Notes on a helical minibinder against a bacterial SH3 domain-containing protein

The surface covered here is a groove lined with tryptophans and tyrosines, bordered by loops that carry several acidic residues. The target is an SH3 domain-containing protein from Bacteria, and the sequence shown may be one domain of it. SH3 domains are best known for gripping proline-rich peptides in an aromatic groove. Structures and binding outcomes alike are computed, not measured, so experiments could disagree with them.

Target sequence: METKSYLVVQAHTSAYPEPITFEKGAPLVIGEKYEGPEDWDDWFFCDTPGQRGGWVPAQLIEVINGTNARARDDYTAKELNVREGDALLGLKILNGWCWCSNPDSSESGWVPLANLRETCP

Starting binder sequence: LAERLFRELTGDQQERMRRILRKLEAYIEAKAAGGDSEEAIDIVRRSSMAEEYAVQQYRRFARAGKSYEEFLAFMIRRMQ

The predicted pose of the binder on its target:
Amino acid sequence: METKSYLVVQAHTSAYPEPITFEKGAPLVIGEKYEGPEDWDDWFFCDTPGQRGGWVPAQLIEVINGTNARARDDYTAKELNVREGDALLGLKILNGWCWCSNPDSSESGWVPLANLRETCP
Amino acid sequence: LAERLFRELTGDQQERMRRILRKLEAYIEAKAAGGDSEEAIDIVRRSSMAEEYAVQQYRRFARAGKSYEEFLAFMIRRMQ
């Protein structure tokens, strides 16, 4: 696991009230592939029983057949609310997003890499 | 009709929807200026996952020839 220090250069606020969250082995139904203009992000909009759907990185999806799949690992689509100037610790990067921890709040979540600047020498 | 559906959202849902729509409007304006301009791409790259979903649905509805009102009603119903 490789950690890096980041400075938030643009604020980020999540708009999902209930981010999709599951454990390894959870059943998933694969929906739309993300097809945004900005890149080749490998995200799929998935459903799981009892929750609103959400974006899931392709790396975490084990296809069983057709649109039926299961989770390769624990995951949450929880995003971290951050303001310009916040200092964060980045723990991993997947498909243009960084899983960060805010040491001041002890909260963790995804932040777009485009909103961050690495501060480590 | 979208306005009526919007008024049925909770205050928290309304605030979240306003945030999403504000980002979407910025995307639409930037796209109108130059198609897939660097500004339009940068807006999406810096968006929340919910905002990226909204941009994708907007594009889908536009390609299907559906009105902005129909798109708004869809997004609001999905909120609750």

The starting binder has 80 residues, and its fourth helix provides much of the contact. There, the binder's Met49 sat among the target's Tyr16, Trp43, Trp55, Trp97 and Trp110, while its backbone hydrogen-bonded to the target's Trp55 and Glu79. The binder's Tyr53 packed nearby on the target's Phe45 and Trp55. Helix 3 lay against the target's Pro37 and Glu38. This design was the first baseline.

The first candidate carried Q56F, in helix 4. Gln56 had hydrogen-bonded to the target's Glu32 and to the backbone of its Lys33 and Glu35, and had packed on its Tyr34. The Q56F variant's predicted binding to the target underperformed the baseline, which stayed in place. The model did not settle on a reliable pose for Phe56, so the contacts leave the reason open.

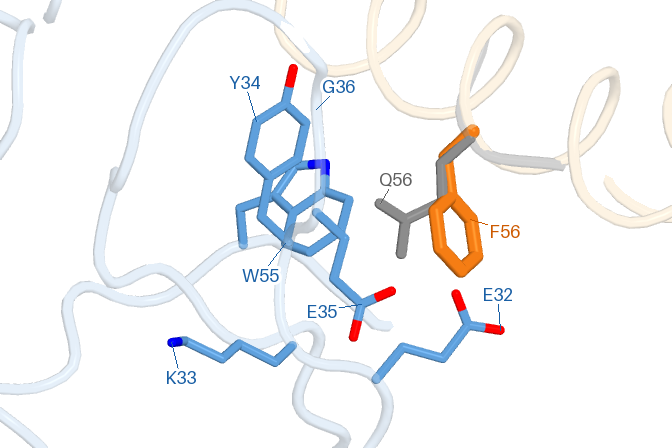
Q56F laid onto the earlier design's pose, with the target's Glu32, Lys33, Tyr34, Glu35, Gly36 and Trp55. Throughout, dashed lines are the polar contacts of just the one model drawn; a bond that most other predictions lack is treated as absent in the text.

The next candidate was D36T/M79Q. The binder's Asp36, in a loop, had only grazed the target's Pro37, and the backbone of Met79, in helix 5, had hydrogen-bonded to the target's Arg52. For binding to the target, D36T/M79Q was predicted to be detrimental, and the baseline was kept. Neither new residue could be placed with confidence, and the two mutations cannot be separated.

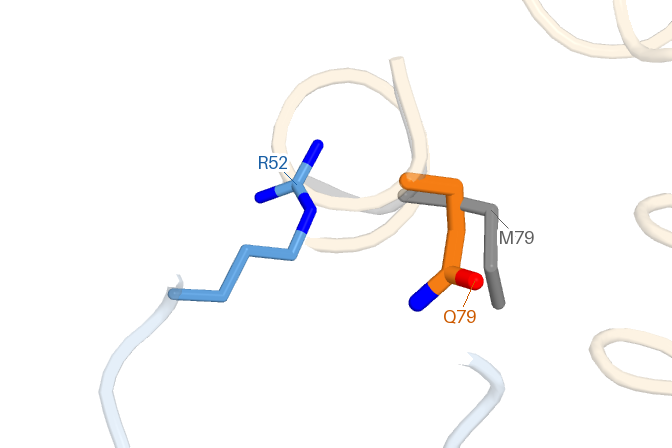
M79Q laid onto the earlier design's pose, with the target's Arg52.

E52R came next, in helix 4. Glu52 had packed on the target's Tyr34 but sat close to its Glu38, a residue of the same charge. As far as binding the target goes, E52R was predicted to be strongly beneficial, and it became the new baseline. Arg52 formed a salt bridge with the target's Glu38 and packed on its Tyr34 and Trp97. Turning a repulsion into an attraction is the likely reason, and it seems to have outweighed the loss of Met79's backbone hydrogen bond.

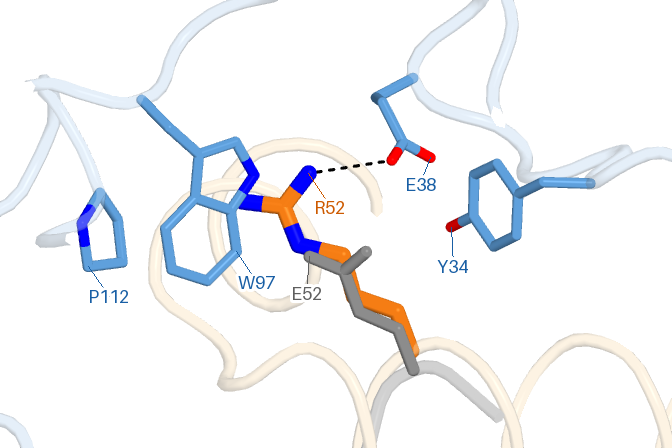
E52R, with the target's Tyr34, Glu38, Trp97 and Pro112.

R60K followed, also in helix 4, where Arg60 had formed a salt bridge with the target's Glu32. Entry type: variant. Change: R60K. Predicted verdict: neutral for binding. The baseline was unchanged. Lys60 kept the salt bridge, so the positive charge probably matters more here than which residue carries it.

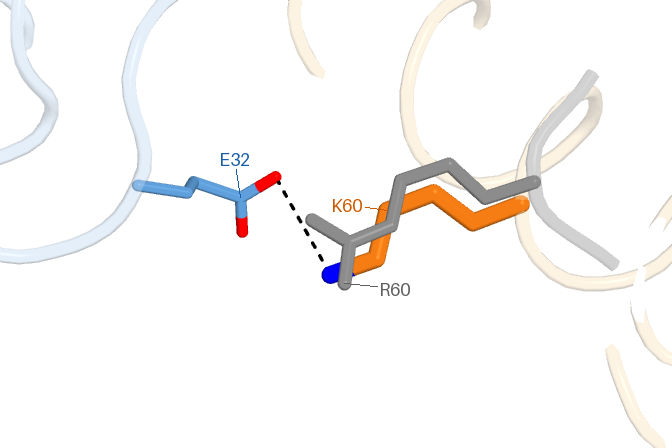
R60K, with the target's Glu32.

The I20L/R45M/S47E/R60L candidate changed four places at once. Ile20, in helix 2, had packed on the target's Ala15. Arg45, in helix 3, had lightly touched Glu38, Pro112, Ala114 and Asn115 of the target, and the loop residue Ser47 had skimmed its His12, Trp97 and Pro112. Arg60 still held the target's Glu32. Carrying these mutations, the binder was predicted to be severely impaired in binding relative to the baseline, which was retained. No new side chain had a trustworthy position. Losing two positive charges near an acidic surface may have contributed, but no single mutation can be blamed.

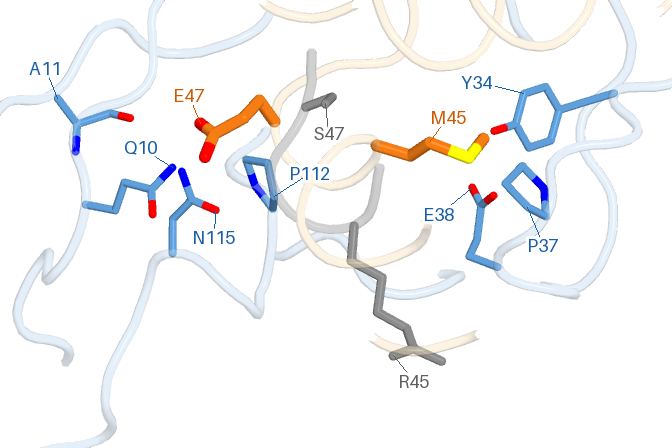
R45M and S47E laid onto the earlier design's pose, with the target's Gln10, Ala11, Tyr34, Pro37, Glu38, Pro112 and Asn115.

Q80Y altered the binder's last residue, whose backbone had hydrogen-bonded to the target's Arg52. Seemingly, the Q80Y variant's predicted affinity for the target was lower than that of the baseline, which stood. Tyr80 kept that bond and packed on the target's Pro17, while the binder's Arg78 gained a salt bridge with the target's Asp47. Against this, Arg16 of the binder lost its packing on the target's Ala15. The contacts do not clearly explain the result.

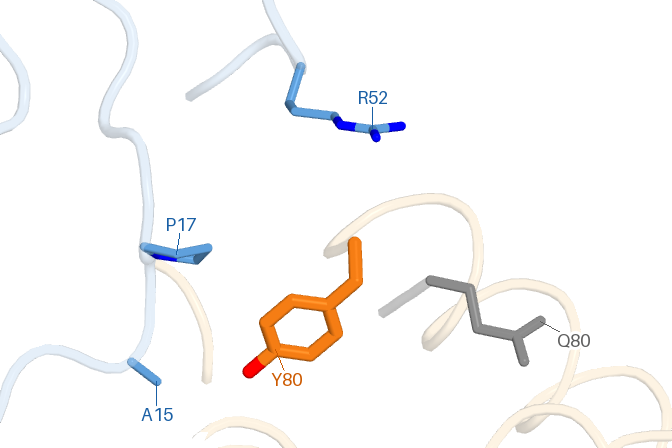
Q80Y, with the target's Ala15, Pro17 and Arg52.

R19F was made in helix 2, where Arg19 had packed on the target's Thr13. The R19F variant's predicted binding paralleled the baseline, which was not replaced. Phe19 packed on the same threonine, and Arg19 had made no charged contact that could be lost, which may be why little changed.

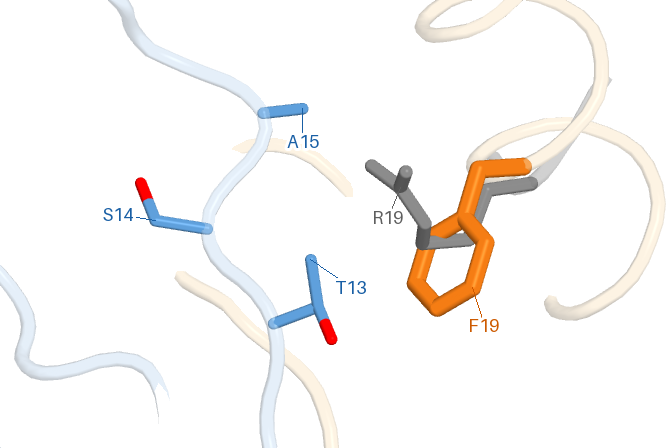
R19F, with the target's Thr13, Ser14 and Ala15.

R19F/Q56F paired that mutation with the phenylalanine at 56, now in a binder carrying Arg52. Before the change, Gln56 had hydrogen-bonded to the target's Glu32 and the backbone of its Glu35, and had packed on its Tyr34. For binding to the target, R19F/Q56F was predicted to be beneficial, and it became the new baseline. Phe56 packed on the target's Glu32, Tyr34 and Trp55. The binder's Arg59 gained hydrogen bonds to the target's Tyr34 and the backbone of its Glu35, while Arg52 gave up its salt bridge with the target's Glu38. Since R19F alone had been neutral, Phe56 probably brought most of the gain, perhaps by stacking its ring with other aromatics. Q56F had fared worse in the starting design, so its effect seems to depend on the surroundings.

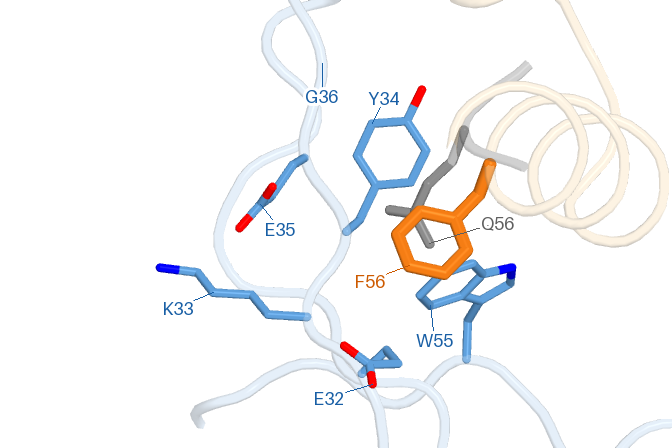
Q56F, with the target's Glu32, Lys33, Tyr34, Glu35, Gly36 and Trp55.

V44Q was made in helix 3, where Val44 had packed on the target's Glu38. As far as binding the target goes, V44Q was predicted to be strongly detrimental, and the baseline held. Gln44 packed on the target's Pro37 and Glu38 and even hydrogen-bonded to its Tyr34. Meanwhile, the binder's Arg59 lost its hydrogen bonds to the target's Tyr34 and Glu35 and its salt bridge with Glu38. The new polar group may have cost more through that loss than it gained.

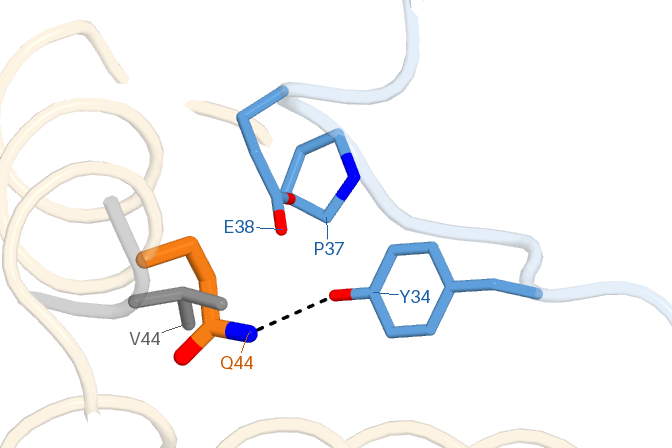
V44Q, with the target's Tyr34, Pro37 and Glu38.

A50I enlarged a small helix 4 residue that had packed on the target's Tyr16. Entry type: variant. Change: A50I. Predicted verdict: destabilizing for binding. The baseline remained. Ile50 still met the target's Tyr16, but Arg59 lost its hydrogen bonds to the target's Tyr34 and Glu35, and Ile20 left the target's Ala15. The added bulk may have disturbed the fit.

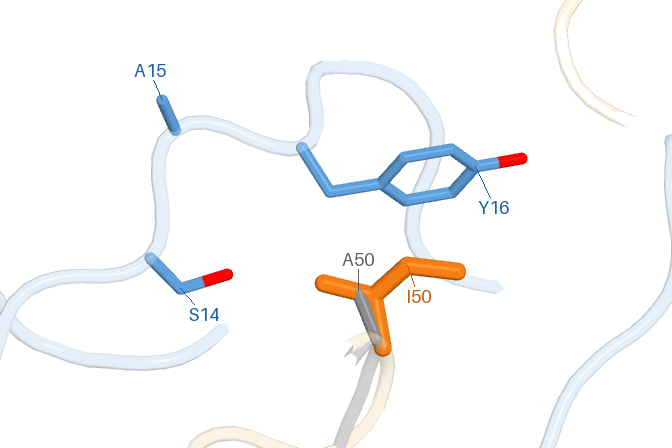
A50I, with the target's Ser14, Ala15 and Tyr16.

F19R/R45K/S47M/F56Q restored two original residues and changed two others. Phe19 had packed on the target's Thr13, Arg45 on its Glu38, and Phe56 on its Glu32, Tyr34 and Trp55; Ser47 made only slight contact. Carrying these mutations, the binder was predicted to be impaired in binding relative to the baseline, which was kept. Arg19, Lys45 and Met47 met the same target residues as before. Gln56 recovered hydrogen bonds to the target's Glu32 and the backbone of its Lys33 and Glu35, but Arg59 lost all its polar contacts. Losing the aromatic ring at 56 may have hurt, though the four changes came together.

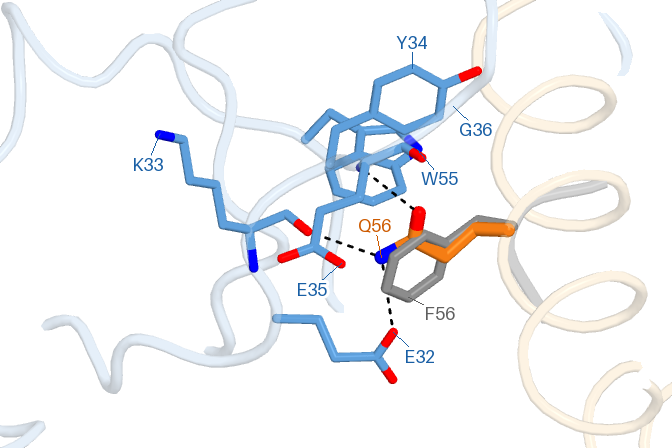
F56Q, with the target's Glu32, Lys33, Tyr34, Glu35, Gly36 and Trp55.

I41V/A50R/R59K/M79E touched three helices. Ile41 had packed on the target's Pro37 and Glu38, and Ala50 on its Tyr16. Arg59 had hydrogen-bonded to the target's Tyr34 and the backbone of its Glu35 and bridged to its Glu38, while Met79's backbone had bonded to its Arg52. Seemingly, this variant's predicted affinity for the target was lower than that of the baseline, which was not displaced. Val41, Arg50 and Glu79 kept the listed contacts of their predecessors. Lys59 kept only the salt bridge; its smaller hydrogen-bonding capacity is one possible reason among four mutations.

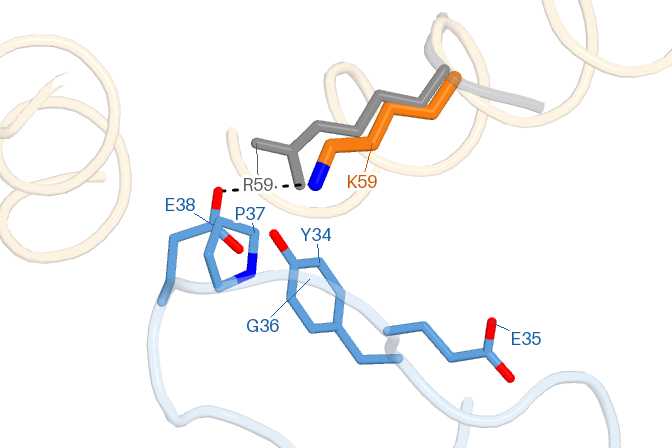
R59K, with the target's Tyr34, Glu35, Gly36, Pro37 and Glu38.

I20L/D36N/R45F/R46D gathered changes in helices 2 and 3 and the loop between them. Ile20 had packed on the target's Ala15, Asp36 on its Pro37, and Arg45 on its Glu38. Arg46 had hydrogen-bonded to the target's Gln10 and the backbone of its Ala114, packing on both and on Asn115. This variant's predicted binding underperformed the baseline by a wide margin, and the baseline stayed. None of the new residues had a dependable pose. Replacing Arg46 with a shorter, oppositely charged residue plausibly cost those contacts, but its share is unknown.

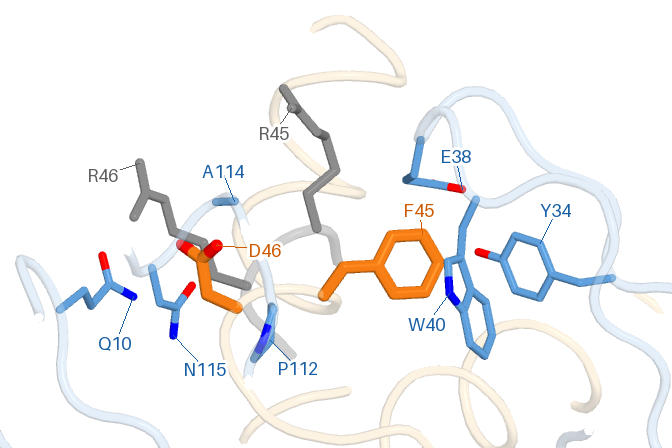
R46D and R45F laid onto the earlier design's pose, with the target's Gln10, Tyr34, Glu38, Trp40, Pro112, Ala114 and Asn115.

F19N/R52M/Y53I/R78K struck several contact residues together. Phe19 had packed on the target's Thr13, Arg52 on its Trp40 and Trp97, and Tyr53 on its Phe45 and Trp55; Arg78's backbone had hydrogen-bonded to the target's own Arg52. For binding to the target, this combination was predicted to be severely detrimental, leaving the baseline as it was. The new side chains could not be placed reliably. Removing two aromatic rings and a positive charge probably weakened the interface, with the shares unresolved.

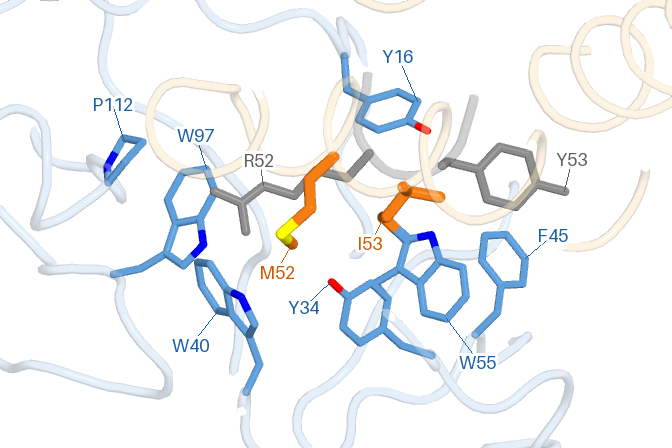
R52M and Y53I, with the target's Tyr16, Tyr34, Trp40, Phe45, Trp55, Trp97 and Pro112.

S47M/Q80Y combined a loop residue that had only brushed the target's His12, Trp97 and Pro112 with the terminal one, whose backbone had bonded to its Arg52. As far as binding the target goes, S47M/Q80Y was predicted to be detrimental, and the baseline survived. Met47 gained no firmer contact, and Tyr80 kept only the backbone bond. Arg59 again lost its hydrogen bonds to the target's Tyr34 and Glu35, which may be part of the cause.

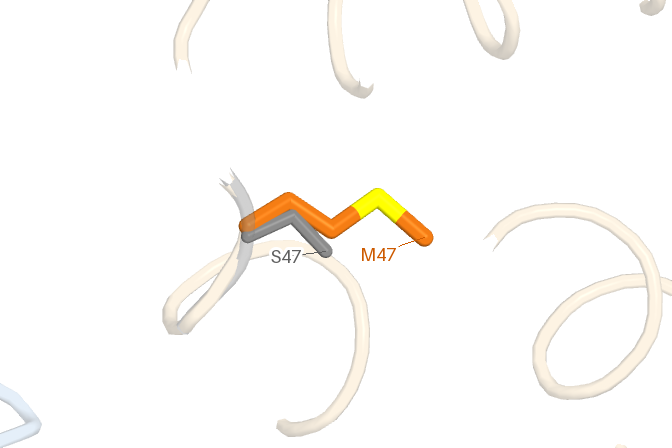
S47M, with no target residue close enough to be drawn.

L1S/R16G/E25R/Q80Y brought Tyr80 back in other company. Leu1 and Glu25 had no steady contact with the target, Arg16 had packed on its Pro17, and Gln80's backbone had bonded to its Arg52. Entry type: variant. Change: L1S/R16G/E25R/Q80Y. Predicted verdict: stabilizing for binding. It became the new baseline. Tyr80 packed on the target's Tyr16 and kept the backbone bond, while Arg78 formed a salt bridge with the target's Asp47. Ser1 and Arg25 still made no steady contact, and Gly16 barely reached the target's Ala15. An aromatic pairing at 80 may have helped, but Q80Y had lost in two other settings, so the credit stays with the set.

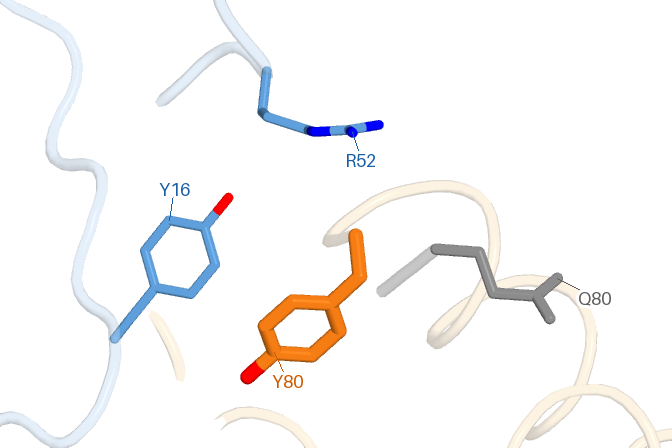
Q80Y, with the target's Tyr16 and Arg52.

The best design overall was this L1S/R16G/E25R/Q80Y variant, which also carried R19F, E52R and Q56F. Its predicted binding was far better than that of the starting design.

Final binder sequence: SAERLFRELTGDQQEGMRFILRKLRAYIEAKAAGGDSEEAIDIVRRSSMAERYAVFQYRRFARAGKSYEEFLAFMIRRMY

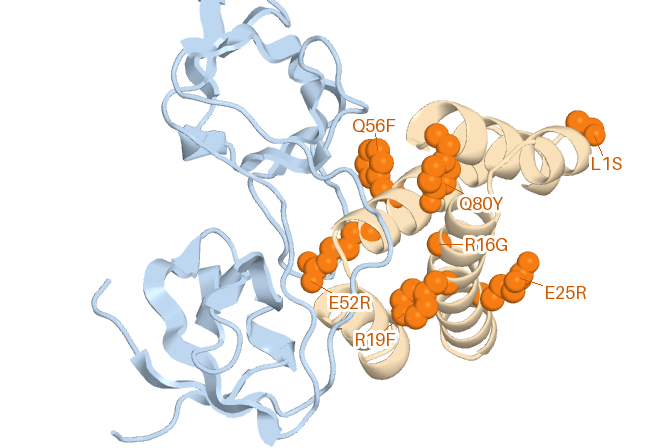
The whole final complex, target pale blue and binder pale orange, with side chains that differ from the start as orange spheres.

Taken together, the predictions favor a binder that fills the target's aromatic groove and answers its acidic rim with positive charge. Met49 and Tyr53 of the binder sit at the centre; Met49 was never varied, and Tyr53 only within a losing set, so keeping both is a cautious choice. Position 52 has the clearest lesson: arginine suits it, and an acid near the target's Glu38 should be avoided. Position 56 favors an aromatic ring once Arg52 is present, but not in the original setting. Position 44 favors a hydrophobic residue over glutamine, and position 50 a small one, since isoleucine did worse alone and arginine did worse in a set. Arginine looks worth keeping at 46 and 59 for its hydrogen bonds, although both were tested only in groups. At 60, lysine served as well as arginine. Tyrosine at 80 depends on its context, and position 47 offered little contact with any residue tried.